Reading an antibody interface on a PAS/PAC sensor protein

The target, a sequence from a PAS/PAC sensor-containing diguanylate cyclase/phosphodiesterase of Nitritalea halalkaliphila: MLGQLFFRVNSEEELAKSRVLLENLFRNSGSLVYIKDLQGRYQEVNPKWTATTGLSPQDVYQKTDAELFPEEIAAQFMYYDTRVRTHAETLEVEEILEQENSKDTRYFISIKFPLYDGVQTMIGTGASPQKSPTENG

The starting antibody Fv: VH: EVQLVESGGGLVQPGGSLRLSCAASGYTFTQNIINWVRQAPGKGLEWVGWISAKTGTATYAADFKRRFTFSLDTSKSTAYLQMNSLRAEDTAVYYCAKDPSPTPHESHNFFVWGQGTLVTVSS VL: DIQLTQSPSSLSASVGDRVTITCSASQDVYSVLNWYQQKPGKAPKVLIYFNSRLQSGVPSRFSGSGSGTDFTLTISSLQPEDFATYYCQQLYEPPLTFGQGTKVEIK

The site is largely helical, running from A66 and the acidic E71 past Y79 and R83 to H87, then through a loop into a strand at L91 to E94. Binder residues are marked heavy or light, and unmarked residues are the target's. Numbering is sequential along each chain. All structures and binding outcomes here are computed predictions, not measurements.

1. Problem: Heavy T59 grazes T86, and light S31 hydrogen-bonds to E71. What do heavy T59N and light S31F do? Solution: Predicted affinity increases, and both substitutions are kept. Heavy N59 packs against T86. Light F31 lies against E71, which now takes hydrogen bonds from light N51 and light S52. Added packing with a still-satisfied carboxylate may explain the gain, though neither substitution is tested alone.

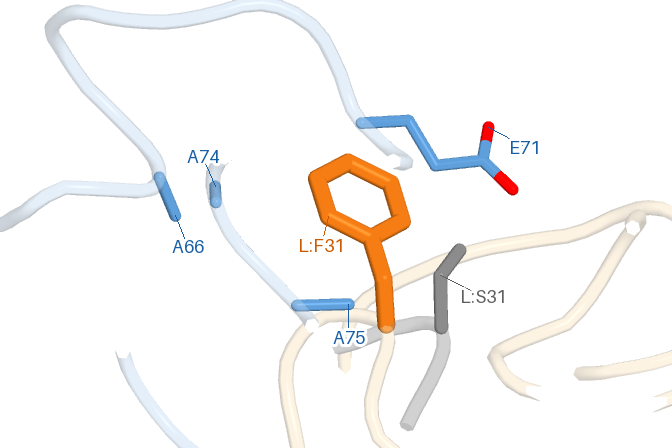
Light S31F near A66, E71 and A75, with the old side chain gray, the new one orange and target residues blue. In every panel, a dashed line is a polar contact in that particular model; the discussion ignores those that don't recur across predictions.

2. Problem: Heavy W50 covers Y79, T82, T86 and H87, hydrogen-bonding to the last. Heavy H105 brushes N136, and light R53 rests on E72. How do heavy W50N, heavy H105N and light R53D fare? Solution: Predicted binding is about the same, so none is kept. Heavy N50 retains the H87 bond, heavy N105 makes no steady contact, and light D53 only skims E72. New bonds from heavy T55 and heavy N59 around H87 may offset the lost ring.

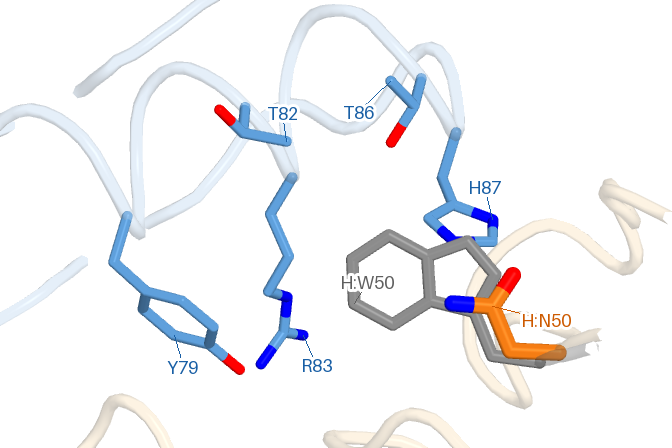
Heavy W50N beside Y79, T82, T86 and H87.

3. Problem: Heavy S52 hydrogen-bonds to E89, light F31 touches E71, and light F50 spans A75, Q76 and Y79. What follows from heavy S52P, light F31L and light F50Y? Solution: Predicted affinity decreases sharply, and the variant is dropped. It has no reliable modelled placement, so contacts cannot explain the loss. Proline cannot donate serine's hydrogen bond, which is one possible cause.

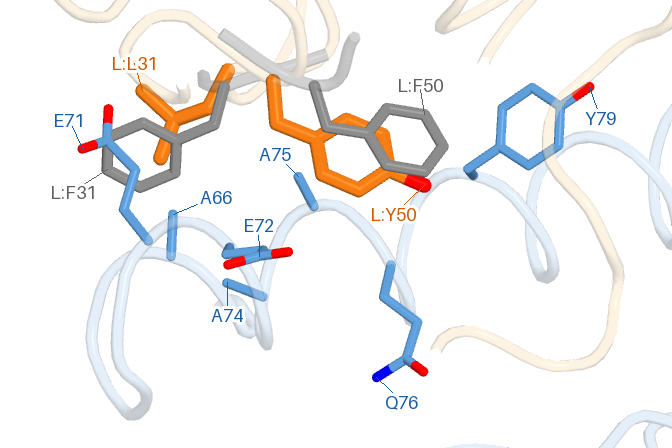
Light F50Y and light F31L near E71, A75, Q76 and Y79.

4. Problem: Heavy I33 packs against R83 and H87, heavy K54 bonds to the T90 backbone, and light L91 touches Y79. What happens with heavy I33L, heavy K54N and light L91Q? Solution: Predicted binding is much weaker, and all are discarded. Heavy L33 and light Q91 keep the same partners, heavy N54 bonds to E89 instead, and heavy W50 and heavy N59 leave T86. Losing a positive charge near E89, or placing an amide against the Y79 ring, could be costly.

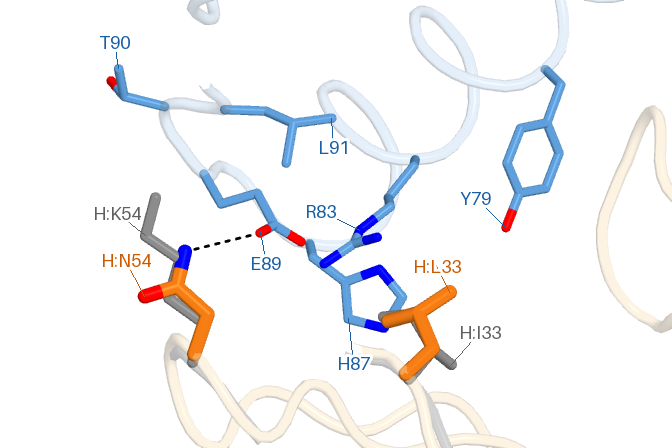
Heavy I33L and heavy K54N near R83, H87, E89 and T90.

5. Problem: Heavy K54 bonds to the T90 backbone, heavy D99 bonds to Y79, and light F31 rests on E71. What is the effect of heavy K54Y, heavy D99S and light F31W? Solution: The set is predicted to impair binding severely and is dropped. Light W31 reaches A66 and A74 as well, but heavy Y54 and heavy S99 scarcely meet the target, and heavy S52 loses its E89 bond. The extra aromatic surface probably cannot replace those polar contacts.

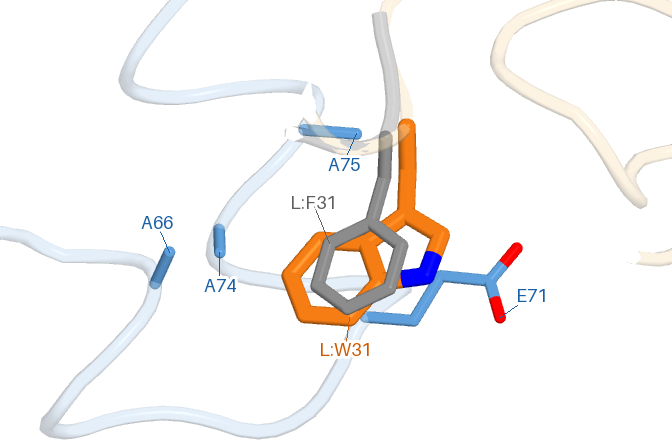
Light F31W beside A66, E71 and A74.

6. Problem: Heavy S52 touches H87 and bonds to E89, while heavy F110 has no steady target contact. Where do heavy S52N and heavy F110E lead? Solution: Predicted affinity is essentially unchanged, and the best design so far stands. Heavy N52 reproduces serine's contacts, heavy E110 stays off the target, and heavy K54 gains a salt bridge to E89. Either small hydrogen-bond donor seems to suit heavy position 52.

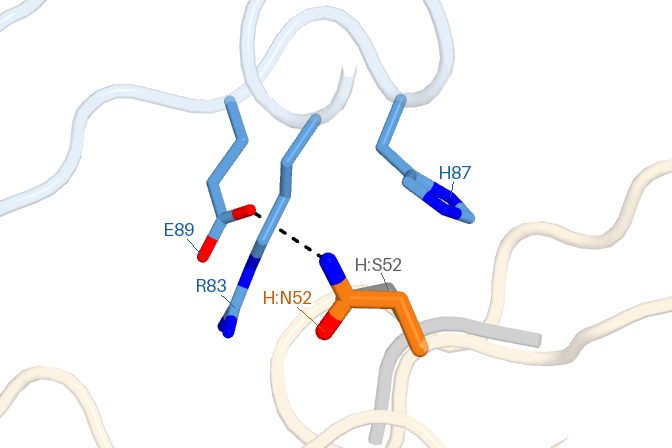
Heavy S52N beside H87 and E89.

7. Problem: Heavy S52 bonds to E89, while light F50 and light L91 both pack against Y79. How does a variant with heavy S52R, light F50L and light L91R fare? Solution: Predicted binding is far weaker, and it is set aside. No trustworthy bound arrangement emerges, leaving the cause uncertain. Arginine may crowd the serine's space, or changing both hydrophobic partners may leave Y79 poorly covered.

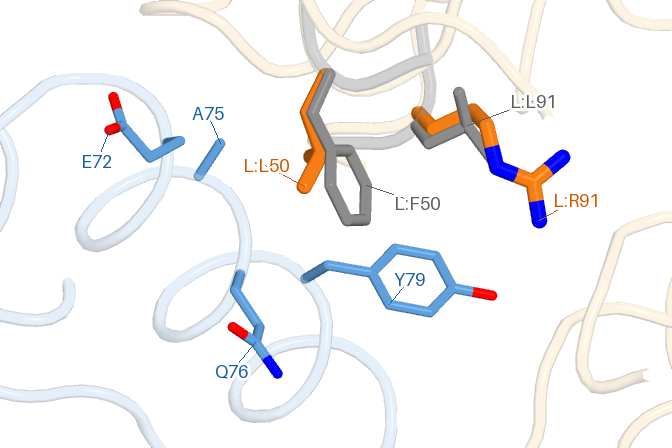
Light F50L and light L91R near A75, Q76 and Y79, with the variant laid onto the earlier design's pose.

8. Problem: Heavy I51 grazes H87, heavy T57 hydrogen-bonds with H87, and light N51 bonds to E71. What do heavy I51L, heavy T57N and light N51S bring? Solution: Predicted affinity decreases, so none is retained. Both heavy substitutions preserve their contacts, but light S51 hardly reaches E71. The shorter side chain's lost hydrogen bond is the likeliest cause.

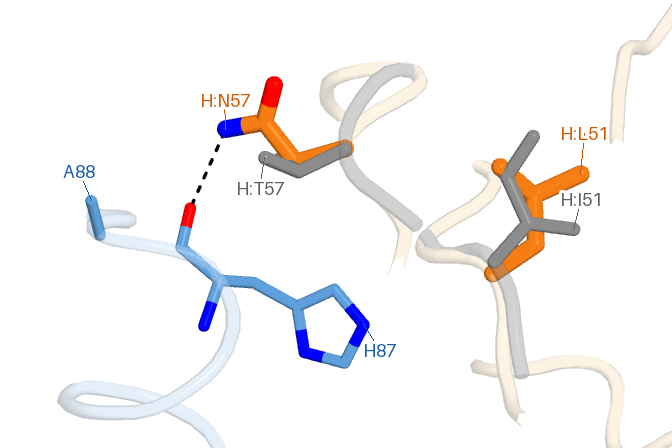
Heavy T57N and heavy I51L beside H87 and A88.

9. Problem: Heavy I33, heavy W50 and heavy T57 surround H87, with the first also touching R83 and the tryptophan reaching Y79, T82 and T86. What comes of heavy I33V, heavy W50S and heavy T57R? Solution: The combination is predicted to improve binding and becomes the best design so far. Heavy V33 keeps both partners, heavy S50 retains only the H87 bond, and heavy R57 lies along H87 and A88. Heavy T55 bonds to the H87 backbone, and light P94 meets T86. Smaller side chains may let the helix settle in. As in variant 2, the tryptophan appears dispensable.

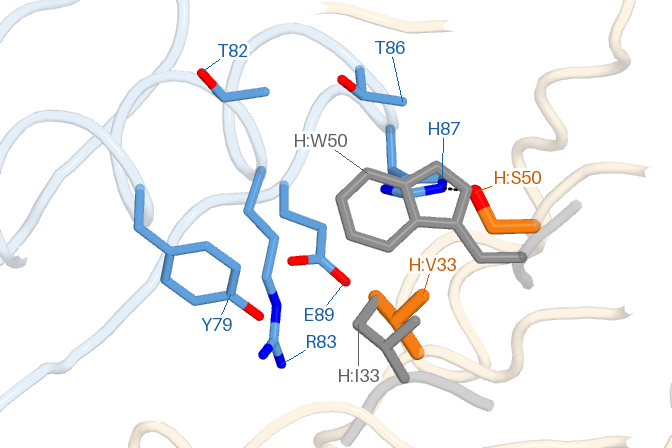
Heavy W50S and heavy I33V near R83, T86 and H87.

10. Problem: Heavy H105 brushes E94, heavy F110 has no steady contact, and the light Y92 backbone bonds to T82. What results from heavy H105S, heavy F110L and light Y92L? Solution: Predicted binding is stronger, and all three carry forward. Light L92 keeps the backbone bond, and neither new heavy residue holds the target. Heavy P100 shifts its backbone bond from R83 to Y80, and heavy P102 packs against Y80. The benefit may be indirect, through a repositioned heavy CDR3 loop.

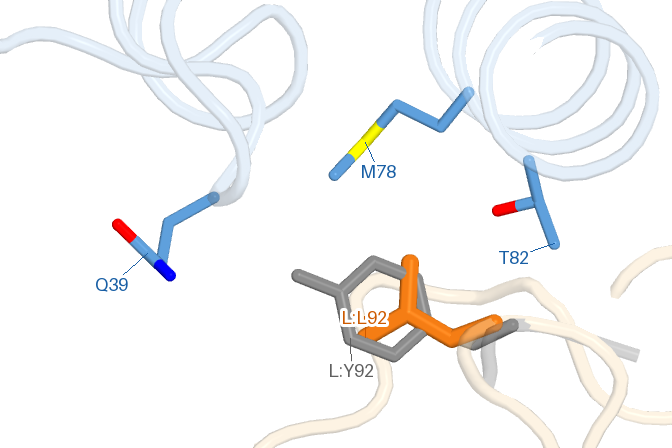
Light Y92L beside M78 and T82.

11. Problem: Heavy P102 packs against target Y80, L91 and V93 and forms a backbone bond with E94. Light R53 touches E72. How do heavy P102R and light R53H perform? Solution: They are predicted to impair binding and are dropped. Light H53 still touches E72. Heavy R102 contacts E92 and V93 but gives up proline's other partners, and heavy P100 loses its Y80 bond. A flexible, charged side chain probably suits this hydrophobic patch less than a compact ring.

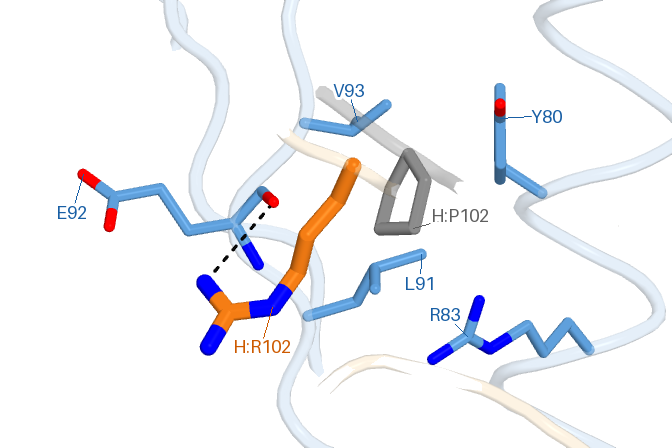
Heavy P102R near target Y80, L91, E92 and V93.

12. Problem: The heavy S101 backbone bonds to Y80, and light Y30 packs against A66 and M78. What changes with heavy S101W and light Y30M? Solution: Predicted affinity falls, and neither is kept. Light M30 holds both partners and adds T64. Heavy W101 merely grazes R83, while heavy P100 loses its Y80 bond and heavy P102 leaves target L91. Tryptophan's bulk may push the loop out of place.

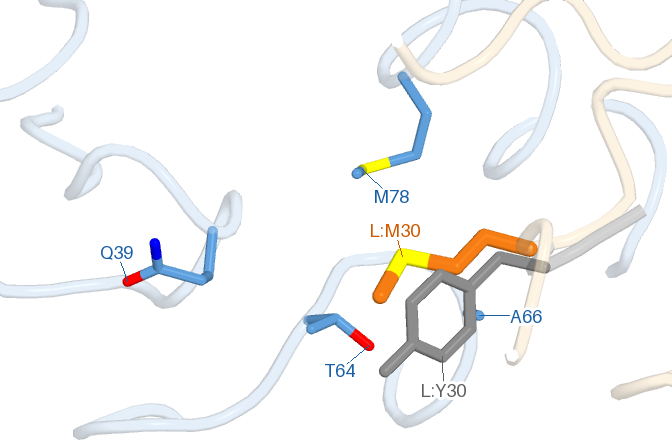
Light Y30M beside T64, A66 and M78.

13. Problem: Heavy P102 sits on the hydrophobic patch, light F31 now touches A66 and E71, and the light L92 backbone bonds to T82. What do heavy P102I, light F31L and light L92N yield? Solution: Predicted binding is far weaker, and the variant is discarded. Light L31 adds A75, and light N92 keeps the backbone bond. Heavy I102 retains V93 and E94 but loses target Y80 and L91, and light Y30 leaves A66. Proline's shape may matter beyond its hydrophobicity, though the other substitutions could share the cost.

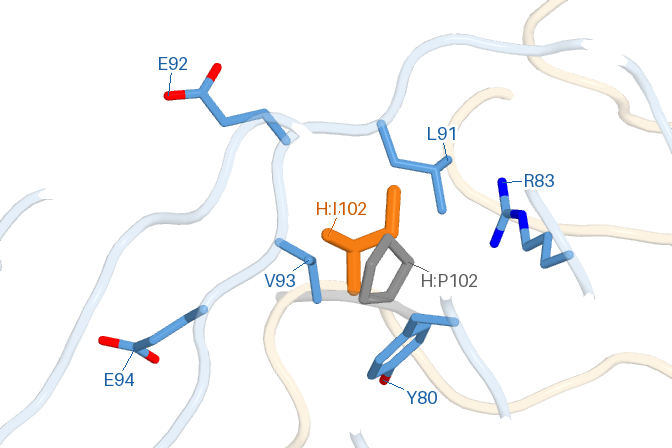
Heavy P102I near target Y80, L91, V93 and E94.

14. Problem: Light F31 touches A66 and E71, light N51 bonds to E71, and light P94 packs against T86. What is the result of light F31L, light N51D and light P94N? Solution: Predicted affinity decreases steeply, so none carries forward. Light N94 still meets T86, light L31 loses A66, and light D51 has no steady contact. Heavy D99 also loses its salt bridge to R83. Aspartate probably repels E71, where asparagine donates a hydrogen bond.

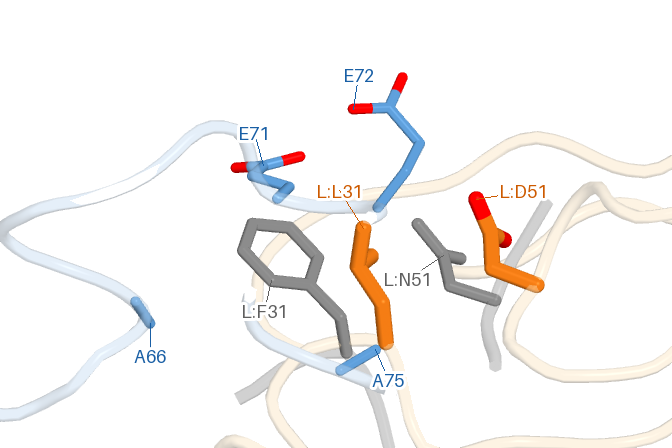
Light F31L and light N51D near A66 and E71.

15. Problem: Light N51 bonds to E71, and the light L92 backbone bonds to T82. How do light N51H and light L92M compare with the best design so far? Solution: Predicted binding is weaker, and both are dropped. Light H51 keeps the E71 bond, and light M92 keeps the T82 bond while adding M78. Heavy S52 stops packing against E89, but the contacts offer no clear explanation.

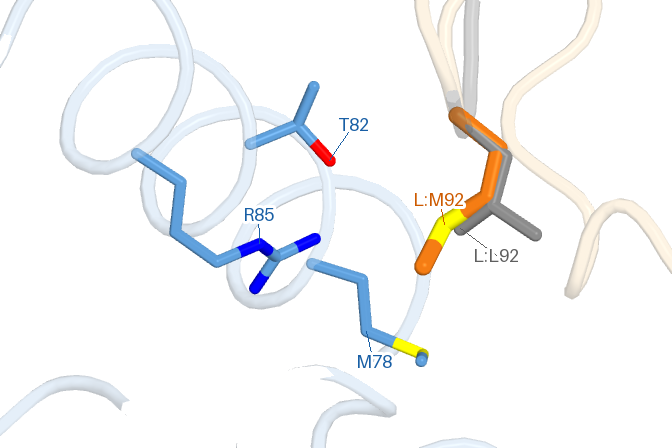
Light L92M beside M78, T82 and R85.

The best design overall is variant 10, which also carries the substitutions of variants 1 and 9. Its predicted binding is far stronger than the starting design's, and its modelled interface is confident.

Its sequence: VH: EVQLVESGGGLVQPGGSLRLSCAASGYTFTQNVINWVRQAPGKGLEWVGSISAKTGRANYAADFKRRFTFSLDTSKSTAYLQMNSLRAEDTAVYYCAKDPSPTPSESHNLFVWGQGTLVTVSS VL: DIQLTQSPSSLSASVGDRVTITCSASQDVYFVLNWYQQKPGKAPKVLIYFNSRLQSGVPSRFSGSGSGTDFTLTISSLQPEDFATYYCQQLLEPPLTFGQGTKVEIK

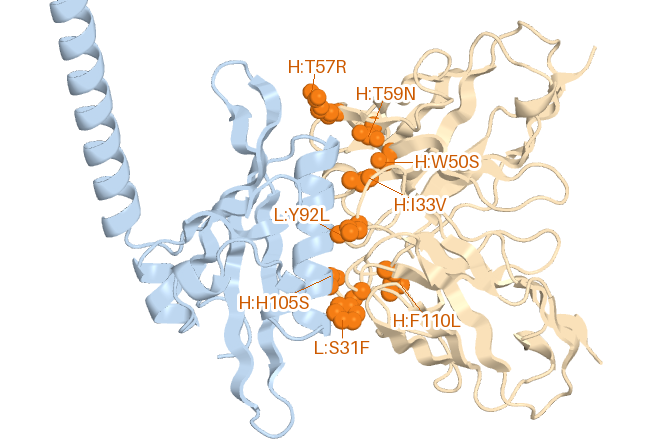
The whole final complex, with the target pale blue, the binder pale orange and side chains that differ from the start as orange spheres.

Because substitutions come in groups, preferences at single positions remain inferences. Around H87, the predictions favor a compact heavy V33 and a small hydrogen-bonding heavy S50, flanked by heavy R57 and heavy N59. Near E89 and T90, they favor serine or asparagine at heavy 52 and lysine at heavy 54.

At the center, they favor hydrophobic light F50 and light L91 against Y79, with heavy D99 pairing with Y79 and R83. A small heavy S101 and a rigid heavy P102 appear to hold their loop against target Y80, L91 and V93. At E71, the favored arrangement is light F31 for packing, with light N51 and light S52 as neutral hydrogen-bond donors.

The predictions argue against an acidic residue facing E71, bulk at heavy 101, proline or arginine at heavy 52, polar replacements for light L91, and replacing heavy P102. An added local contact is a poor guide when hydrogen bonds or packing are lost elsewhere.